# Mutating a minibinder against a putative monooxygenase

The target is a putative monooxygenase from Alphaproteobacteria.

Target sequence: MLNSLFIFAEITPKPEHYKDAQQAIIGILERTRAEAGCLVFDLFQSPDQDTLYLYEKWTDQNALDQHHAQPYTAAVFKSYQTWLAKPPRILPMNSVT

Starting binder sequence: SLDEDEPGMMTLADLKEMYAMLMEYRKDGGDPASFKESMRIFEIQLRQYIERVAEKKAKKKKQ

Predicted structure:
């Protein structure tokens, strides 16, 4: 509402689909970062390269909702129904400082 | 652009699958905060699907 939203996402692909899952997010990075309400959208992977992580910051809930409504975001969620070992873990966070 | 309707469009079957996966996640003791966020995403996609169906019906009526 009045504060930025921080999102942590943990994405656990099936091993045979790890590169597919990674490339899907890479493929939307530029467009996502260009969204007016996107302040941070950074992709990471675990050192063992079996888990993907997103750190996200959005201006407000409406900005995040608009991101989730984009066709390119929907395409990722659609593919992830087949590619992930389990549903993504998507957690809002607040700053402690 | 209107040309972007094709890629990543969620079908009714996709939405049913997504809903089923989320309910199973909840039953299996999945994280409540994550479940809430995932349900919000589902609701957005469902609303978009309903709007697309309504737009198609409106176009047929004008023909």
């Amino acid at each position: 509402m009045l504060n930025s939203l921080f999102i942590f996402a943990e994405i656990t692909p099936k091993p045979e689909h790890y590169k597919d899952a990674q490339q899907a997010i890479i493929g939307i990075l530029e467009r996502t970062r260009a969204e007016a309400g996107c302040l941070v959208f950074d992709l990471f992977q675990s050192p063992d390269q079996d888990t993907l992580y997103l750190y996200e910051k959005w201006t407000d809930q409406n900005a995040l909702d608009q991101h989730h409504a984009q066709p390119y975001t929907a395409a990722v969620f659609k593919s992830y129904q087949t590619w992930l070992a389990k549903p993504p873990r998507i957690l809002p966070m607040n700053s402690v400082t | 652009s209107l040309d972007e309707d094709e890629p990543g469009m969620m079908t009714l079957a996709d939405l049913k699958e997504m809903y089923a996966m989320l309910m199973e996640y909840r039953k299996d003791g999945g994280d409540p905060a994550s479940f809430k966020e995932s349900m919000r995403i589902f609701e957005i996609q469902l609303r978009q699907y309903i709007e697309r169906v309504a737009e198609k019906k409106a176009k047929k009526k004008k023909q």

All structures and effects on binding described here are computed predictions, not laboratory measurements.

## 1. Asp31→Ile

Asp31→Ile is predicted to destabilize the complex severely relative to the starting design. Asp31 lies in a binder loop and only grazes the target's Arg89 and Leu91, yet the mutant cannot be placed reliably on the target. Such light contact hardly explains the loss. Aspartate may help shape the loop, or its negative charge may suit the nearby arginine. The starting design remains the running best.

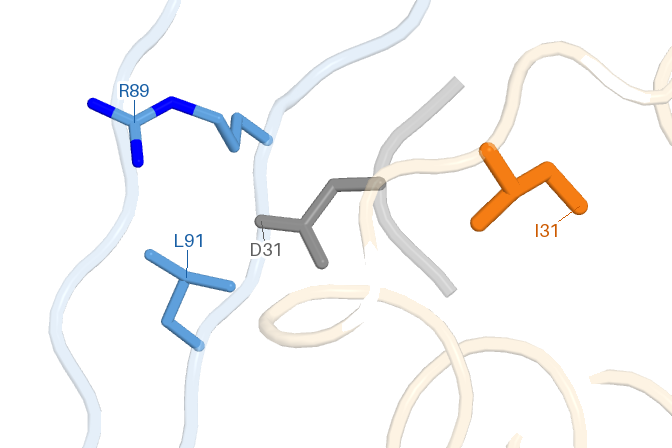
Asp31→Ile laid onto the earlier pose, with the old side chain in gray, the new one in orange and target Arg89 and Leu91 in blue. Each close-up shows one of several predicted models, with close polar atoms joined by dashes; the text follows the consensus of the predictions, so the two can differ.

## 2. Met9→Leu + Met10→Pro + Met21→Glu + Phe42→Tyr

Together these mutations are predicted to impair binding greatly, and they are dropped. In the running best, the binder's loop residues Met9 and Met10 hold target Lys78 through a backbone hydrogen bond and packing, respectively. Met21 in helix 1 rests on target Gln81, while Phe42 in helix 2 has no lasting contact. The mutant has no dependable bound arrangement, and the damage cannot be assigned to any one mutation.

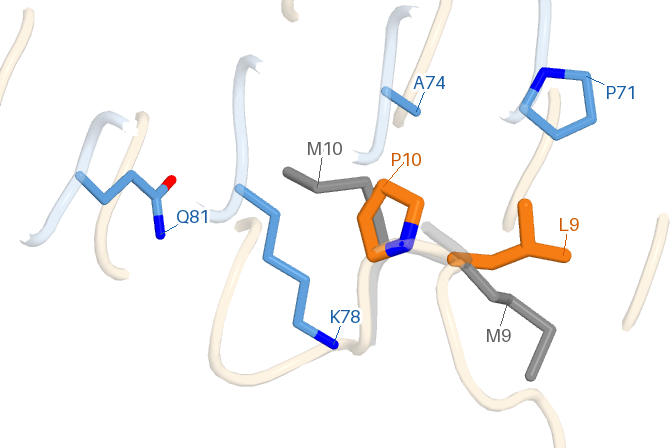
Met10→Pro and Met9→Leu overlaid on the earlier pose near target Pro71, Ala74, Lys78 and Gln81.

## 3. Glu37→Gln

Glu37→Gln is predicted to leave binding essentially unchanged, so the running best stays. This helix 2 glutamate lies against the target's Ile90 and Pro92, and glutamine keeps only the Ile90 contact. Both partners are nonpolar, which suggests that the negative charge contributes little here.

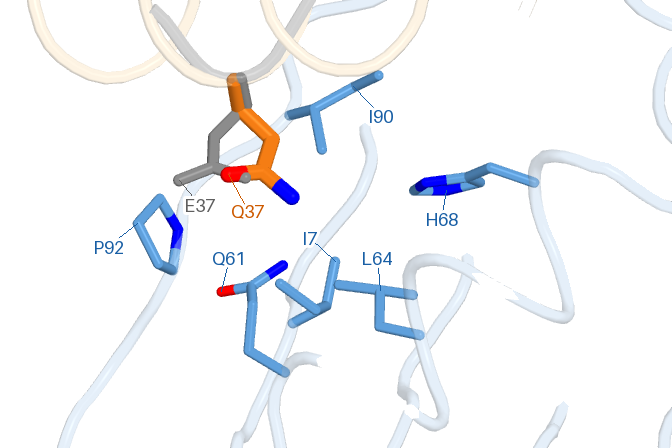
Glu37→Gln among target residues including Leu64, Ile90 and Pro92.

## 4. Asp14→Gln

Binding is predicted to diminish sharply with Asp14→Gln, which is not kept. Asp14 in helix 1 forms a salt bridge with target Lys78. Glutamine still touches that lysine, and its backbone hydrogen-bonds to target Gln81, but a neutral amide cannot supply the ion pair. The binder's Asp5 picks up a salt bridge to Lys78 instead, apparently a poor substitute for a charge at position 14.

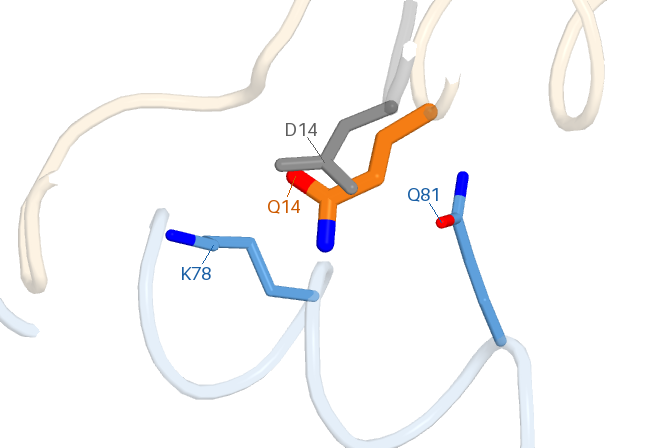
Asp14→Gln beside target Lys78 and Gln81.

## 5. Ala33→Met + Ser34→Phe + Arg40→Gln + Gln48→Ser

This helix 2 mutant is predicted to destabilize the complex strongly and is set aside, with no trustworthy docking. Binder Ala33 only brushes the target, but Ser34 and Gln48 hydrogen-bond to the target backbone at Ile90 and Ala69, respectively, and Arg40 pairs with target Asp65. Phenylalanine lacks serine's hydroxyl and glutamine lacks arginine's charge, so several polar anchors may fail at once.

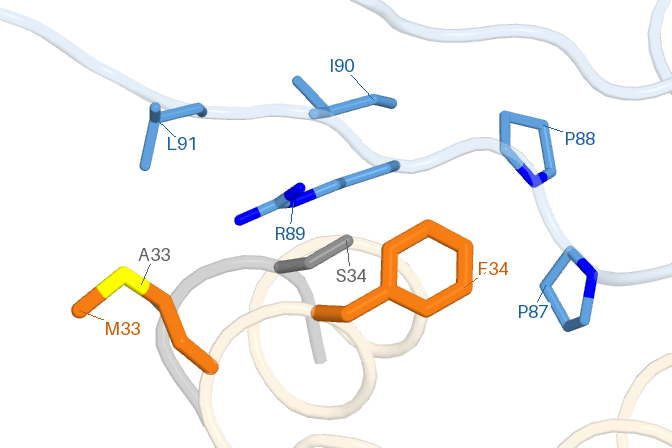
Ser34→Phe and Ala33→Met along target residues Pro87 to Leu91.

## 6. Glu17→Gln + Asp31→Glu + Ile44→Val

These mutations are predicted to impair binding severely, and none is retained. Binder Glu17 in helix 1 leans on target Gln81, and Ile44 in helix 2 covers target Asp65, His68 and Ala69. Each substitution is chemically mild, yet the mutant's placement becomes uncertain. A shorter side chain at 44 could loosen the packing and a longer one at 31 could disturb the loop, though neither effect is isolated.

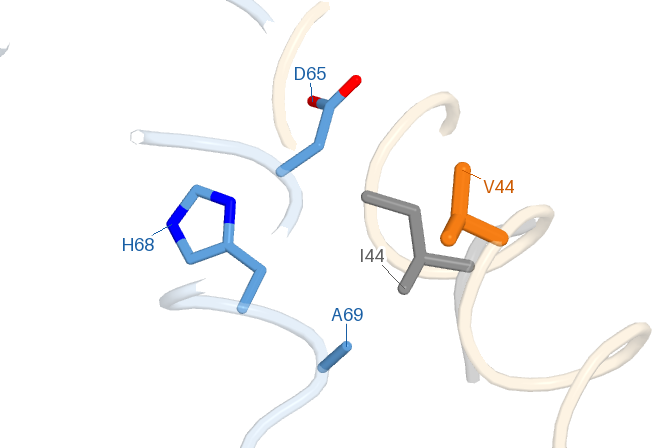
Ile44→Val superimposed on the earlier pose with target Asp65, His68 and Ala69.

## 7. Glu17→Phe + Asp31→Gln + Ser34→Ala + Ile44→His

The combination is predicted to diminish binding greatly, leaving the running best in place. No reliable complex emerges, so only the old contacts offer clues. Alanine cannot make the side-chain hydrogen bond from binder Ser34 to target Ile90, and the binder's loop again loses Asp31. The rings introduced at 17 and 44 may also fit poorly.

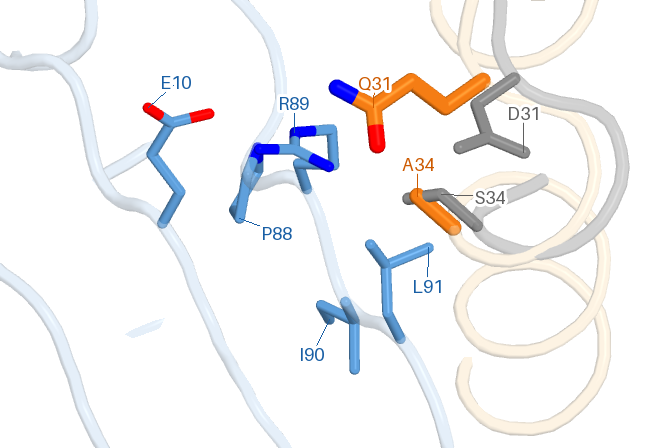
Ser34→Ala and Asp31→Gln laid onto the earlier pose near target Glu10 and Pro88 to Leu91.

## 8. Tyr25→Gln + Glu37→Phe + Ile44→Leu

This mutant is predicted to destabilize the complex and is not carried forward. In helix 1, Gln25 keeps tyrosine's contact with target Pro87. Binder Phe37 gives up target Pro92 but keeps Ile90 and reaches Ile7, Leu64 and His68, a largely nonpolar patch. Meanwhile, binder Leu44 retains target Asp65 and loses His68 and Ala69. Poorer packing at 44 may outweigh any benefit at 37, but the effects cannot be separated.

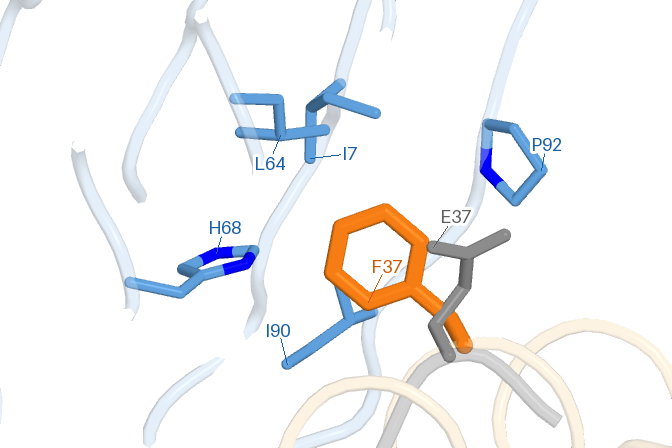
Glu37→Phe with target Ile7, Leu64, His68, Ile90 and Pro92.

## 9. Tyr19→Lys

Tyr19→Lys is predicted to improve binding, and this mutant becomes the running best. Neither side chain at this helix 1 position makes lasting contact with the target, so direct contacts do not explain the gain. Lysine favors helices and tolerates solvent well, so it may help by steadying the binder's own fold.

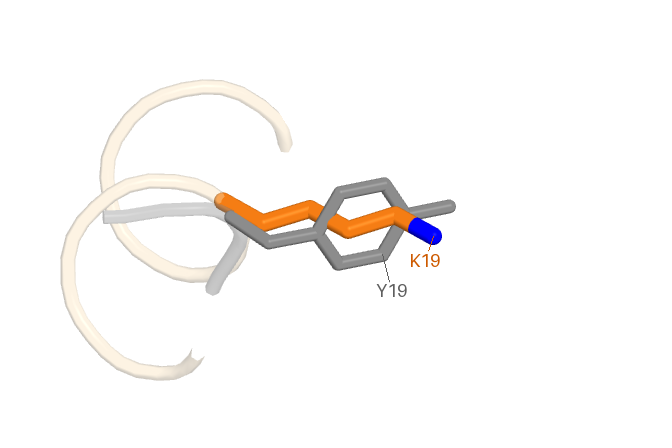
Tyr19→Lys, with no target residue near enough to be drawn.

## 10. Thr11→Val + Ser38→Thr + Ile44→Val

Added to the Lys19 design, these mutations are predicted to impair binding heavily and are discarded. The binder's loop residue Thr11 skims target Lys78, and Ser38 in helix 2 skims target Pro88 and Ile90. Ile44 is the most engaged of the replaced residues. As in mutant 6, valine there accompanies the loss of a credible binding mode, which casts suspicion on it without proving it responsible.

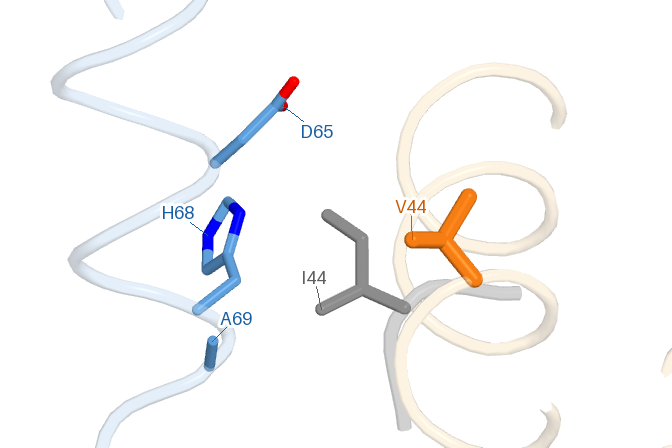
Ile44→Val overlaid on the earlier pose beside target Asp65, His68 and Ala69.

## 11. Met21→Phe + Leu22→Tyr + Glu37→Asp

This set is predicted to destabilize the complex greatly, so it is rejected. In helix 1, Phe21 spreads from target Gln81 to Leu84, Lys86 and Pro87, and binder Tyr22 also settles on that proline. Binder Asp37 keeps target Ile90 and Pro92. Elsewhere, the binder's Met18 and Tyr25 gain packing, but Met9 loses its backbone hydrogen bond to target Lys78. The bulky rings may add contact at the expense of fit elsewhere.

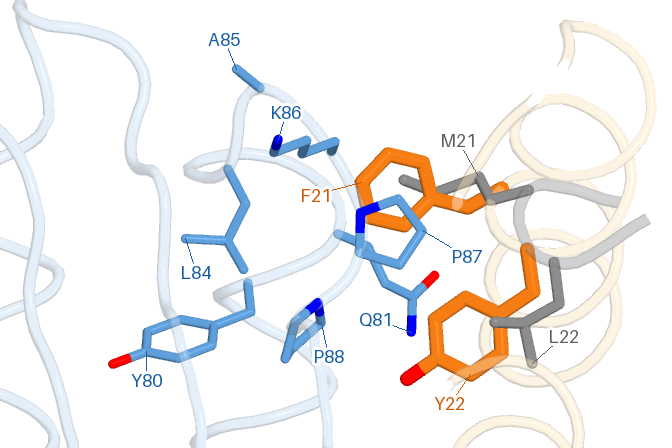
Met21→Phe and Leu22→Tyr facing target residues including Gln81, Leu84, Lys86 and Pro87.

## 12. Asp14→Ser + Met21→Val + Tyr25→His + Ser34→Asn

Binding is predicted to diminish drastically in this mutant, and the running best holds. The binder no longer has a convincing position on the target. Ser14 lacks the charge that pairs with target Lys78, a loss that already looks costly in mutant 4. The other mutations alter side chains that meet target Gln81, Pro87, Arg89 and Ile90, and may add to the damage.

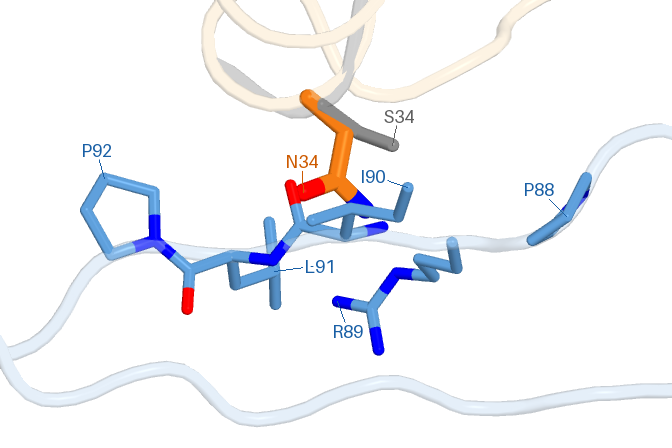
Ser34→Asn laid onto the earlier pose along target Pro88 to Pro92.

## 13. Met10→Arg + Ile41→Leu + Gln48→Ser

These mutations are predicted to impair binding strongly and are left behind, with the bound geometry unresolved. In the running best, binder Met10 lies on target Phe77 and Lys78, binder Ile41 on target His68 and Phe77, and binder Gln48 on target Ala69. Arginine would bring a positive charge next to the lysine, and leucine's different branching may suit the aromatic rings less well. Either could contribute.

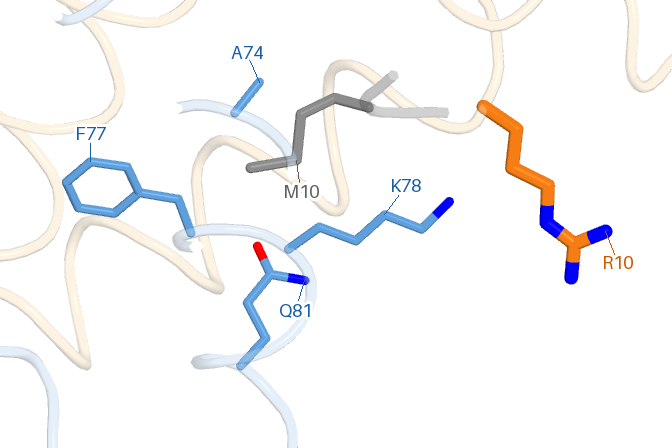
Met10→Arg superimposed on the earlier pose near target Ala74, Phe77, Lys78 and Gln81.

## 14. Met9→Leu + Met21→Gln + Glu37→Met + Gln48→Glu

This combination is predicted to boost binding, and all of it joins Lys19 in the running best. Binder Gln21 still rests on target Gln81 and now hydrogen-bonds to its backbone, while binder Glu17 gains packing on the same residue. Met37 adds target Leu64 to Ile90 and Pro92, placing a flexible hydrophobic chain on a nonpolar surface. Binder Leu9 and Glu48 preserve their predecessors' contacts.

The changes at 21 and 37 are plausible sources of the gain, though neither is tested alone. Leu9 also appears in mutant 2, a reminder that a losing combination can contain a tolerable mutation.

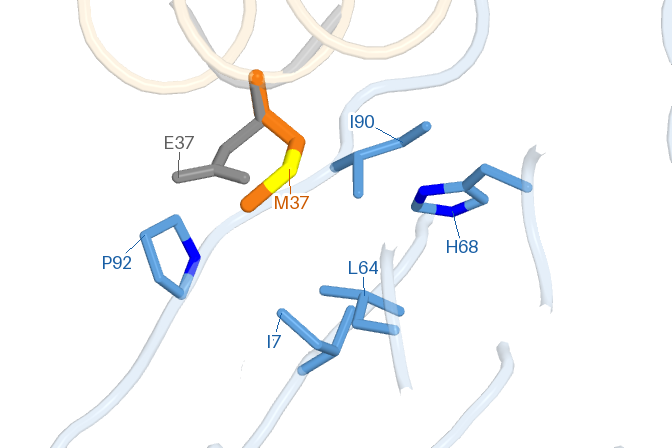
Glu37→Met among target Ile7, Leu64, His68, Ile90 and Pro92.

## 15. Met10→Pro + Ile50→Lys + Lys60→Leu

Together these mutations are predicted to stabilize the complex, and they are carried forward. Binder Pro10 sits on target Ala74, leaving methionine's partners Phe77 and Lys78, and binder Met18 now reaches Phe77. Proline may stiffen the loop while making room for Met18. Binder positions 50, in helix 2, and 60, in the tail, have no persistent target contact before or after, but could contribute indirectly.

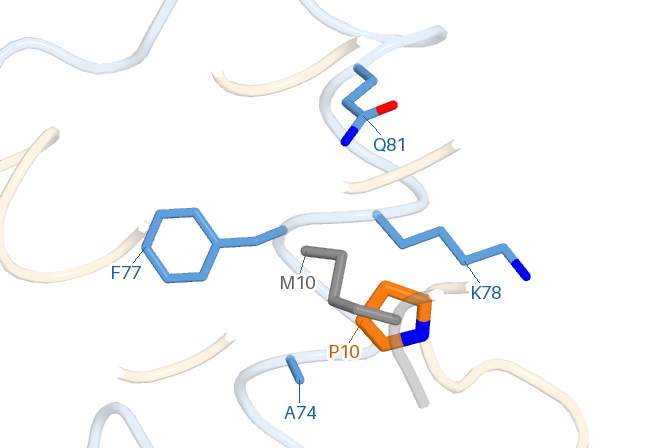
Met10→Pro with target Ala74, Phe77, Lys78 and Gln81.

## 16. Ile44→His

On its own, Ile44→His is predicted to impair binding, so isoleucine stays. Histidine still touches target Asp65 and gains a hydrogen bond to it, but loses the packing against His68 and Ala69. The new polar contact seems to be worth less than isoleucine's close fit along this target helix.

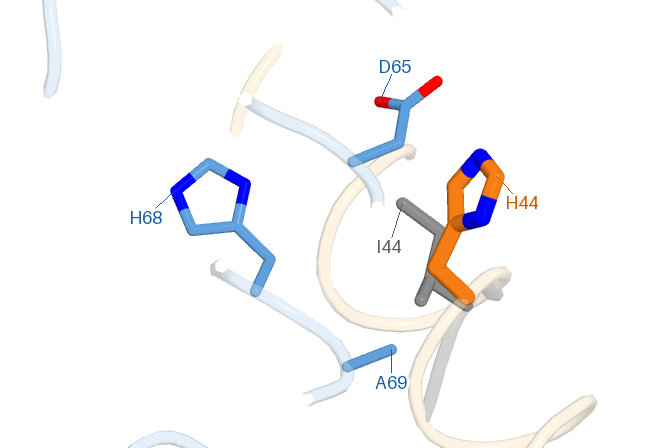
Ile44→His opposite target Asp65, His68 and Ala69.

## 17. Tyr25→Asn + Ala33→Ser + Arg40→Lys + Ile44→Ala

This mutant is predicted to diminish binding and is not adopted. Binder Asn25 still meets target Pro87, and Ser33 remains at the fringe of the interface. Lys40 keeps arginine's charge but loses the salt bridge to target Asp65 and scarcely reaches Gln61. Binder Ala44 only brushes the surface that isoleucine covers. Both side chains are probably too short, although their shares of the loss are unknown.

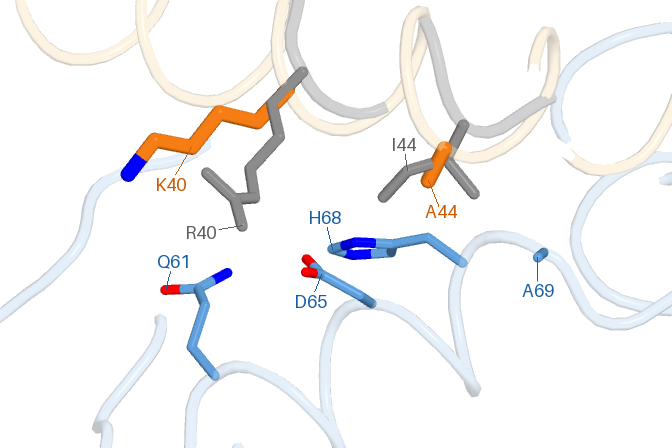
Ile44→Ala and Arg40→Lys near target Gln61, Asp65, His68 and Ala69.

## 18. Asp31→Val

Asp31→Val is predicted to destabilize the complex severely and is dropped. As with isoleucine in mutant 1, no dependable placement survives, although the aspartate only grazes target Arg89 and Leu91. The glutamate and glutamine versions also fare badly, albeit alongside other mutations. One reading fits them all: a short carboxylate helps organize the binder's turn into helix 2.

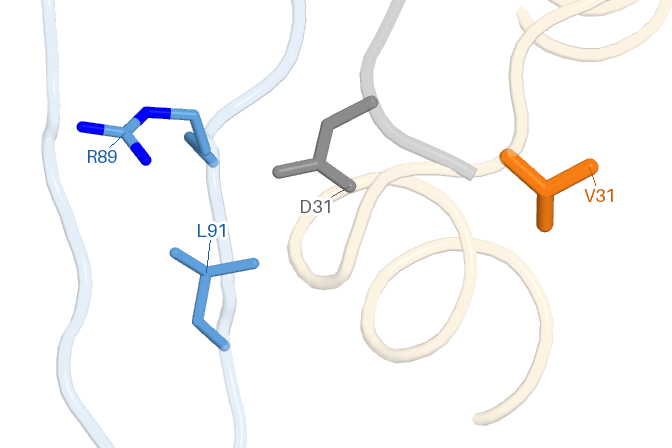
Asp31→Val overlaid on the earlier pose beside target Arg89 and Leu91.

## 19. Leu9→Ile + Ala33→Glu + Gln45→Val + Glu48→Gly

These mutations are predicted to impair binding greatly and are not kept. Binder Ile9 preserves leucine's contacts, and Glu33 gains packing on target Leu91 and Pro92. In helix 2, Val45 still touches target Ala74 but cannot make glutamine's hydrogen bond to the His68 backbone, and Gly48 loses target Ala69. The binder shifts, and its Glu17 comes away from target Gln81. Lost anchoring and glycine's tendency to loosen helices may both play a part.

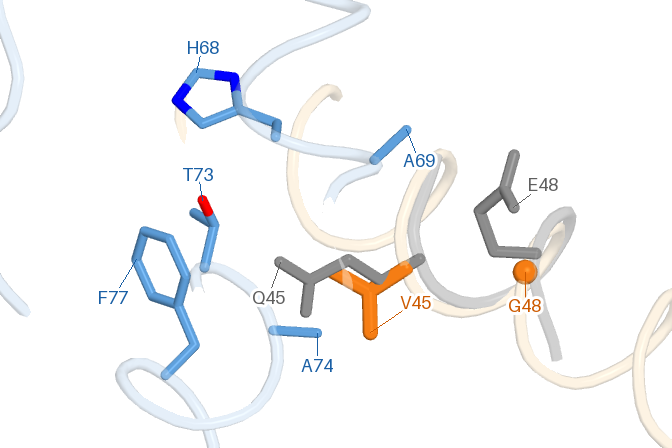
Gln45→Val and Glu48→Gly with target His68, Ala69, Thr73, Ala74 and Phe77.

## The final design

Mutant 15 is the overall best and is predicted to improve binding greatly over the start. It carries Met9→Leu + Met10→Pro + Tyr19→Lys + Met21→Gln + Glu37→Met + Gln48→Glu + Ile50→Lys + Lys60→Leu.

Final binder sequence: SLDEDEPGLPTLADLKEMKAQLMEYRKDGGDPASFKMSMRIFEIQLREYKERVAEKKAKLKKQ

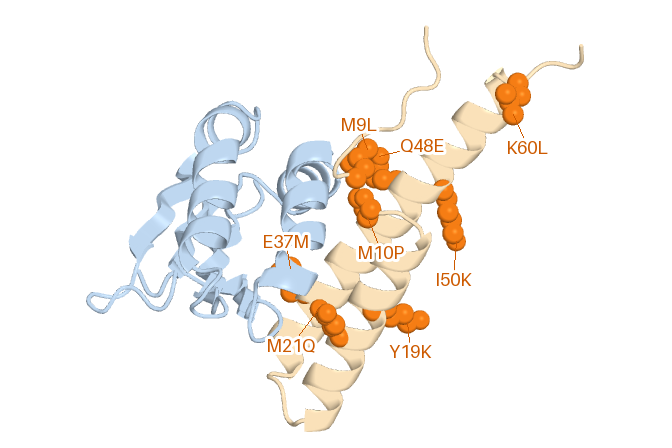
The whole final complex, with the target in pale blue, the binder in pale orange and side chains that differ from the start as orange spheres.

## What this target wants from a binder

Around the target's Lys78 and Gln81, the predictions favor a negative charge at binder position 14 and a backbone hydrogen bond from position 9. The best design adds proline at 10 and a hydrogen-bonding glutamine at 21, both supported only in combination. Binder Met18 covers target Phe77, while Leu22 and Tyr25 cover target Pro87.

Along helix 2, the predictions favor hydrophobic packing flanked by polar anchors. The packing comes from Met37 on target Leu64, Ile90 and Pro92, Ile41 on target His68 and Phe77, and Ile44 on target Asp65, His68 and Ala69. The anchors are the binder's small Ser34 and longer Gln45, both bonded to the target backbone, and Arg40, paired with target Asp65.

Single mutations argue most clearly against neutralizing binder Asp14, making Asp31 hydrophobic or putting histidine at 44. Combinations also caution against replacing Ser34, shortening the side chains at 40, 44 or 45, and crowding 21 and 22 with aromatic rings. Positions with little or no target contact matter too: the predictions favor keeping aspartate at 31 and prefer lysine to tyrosine at 19.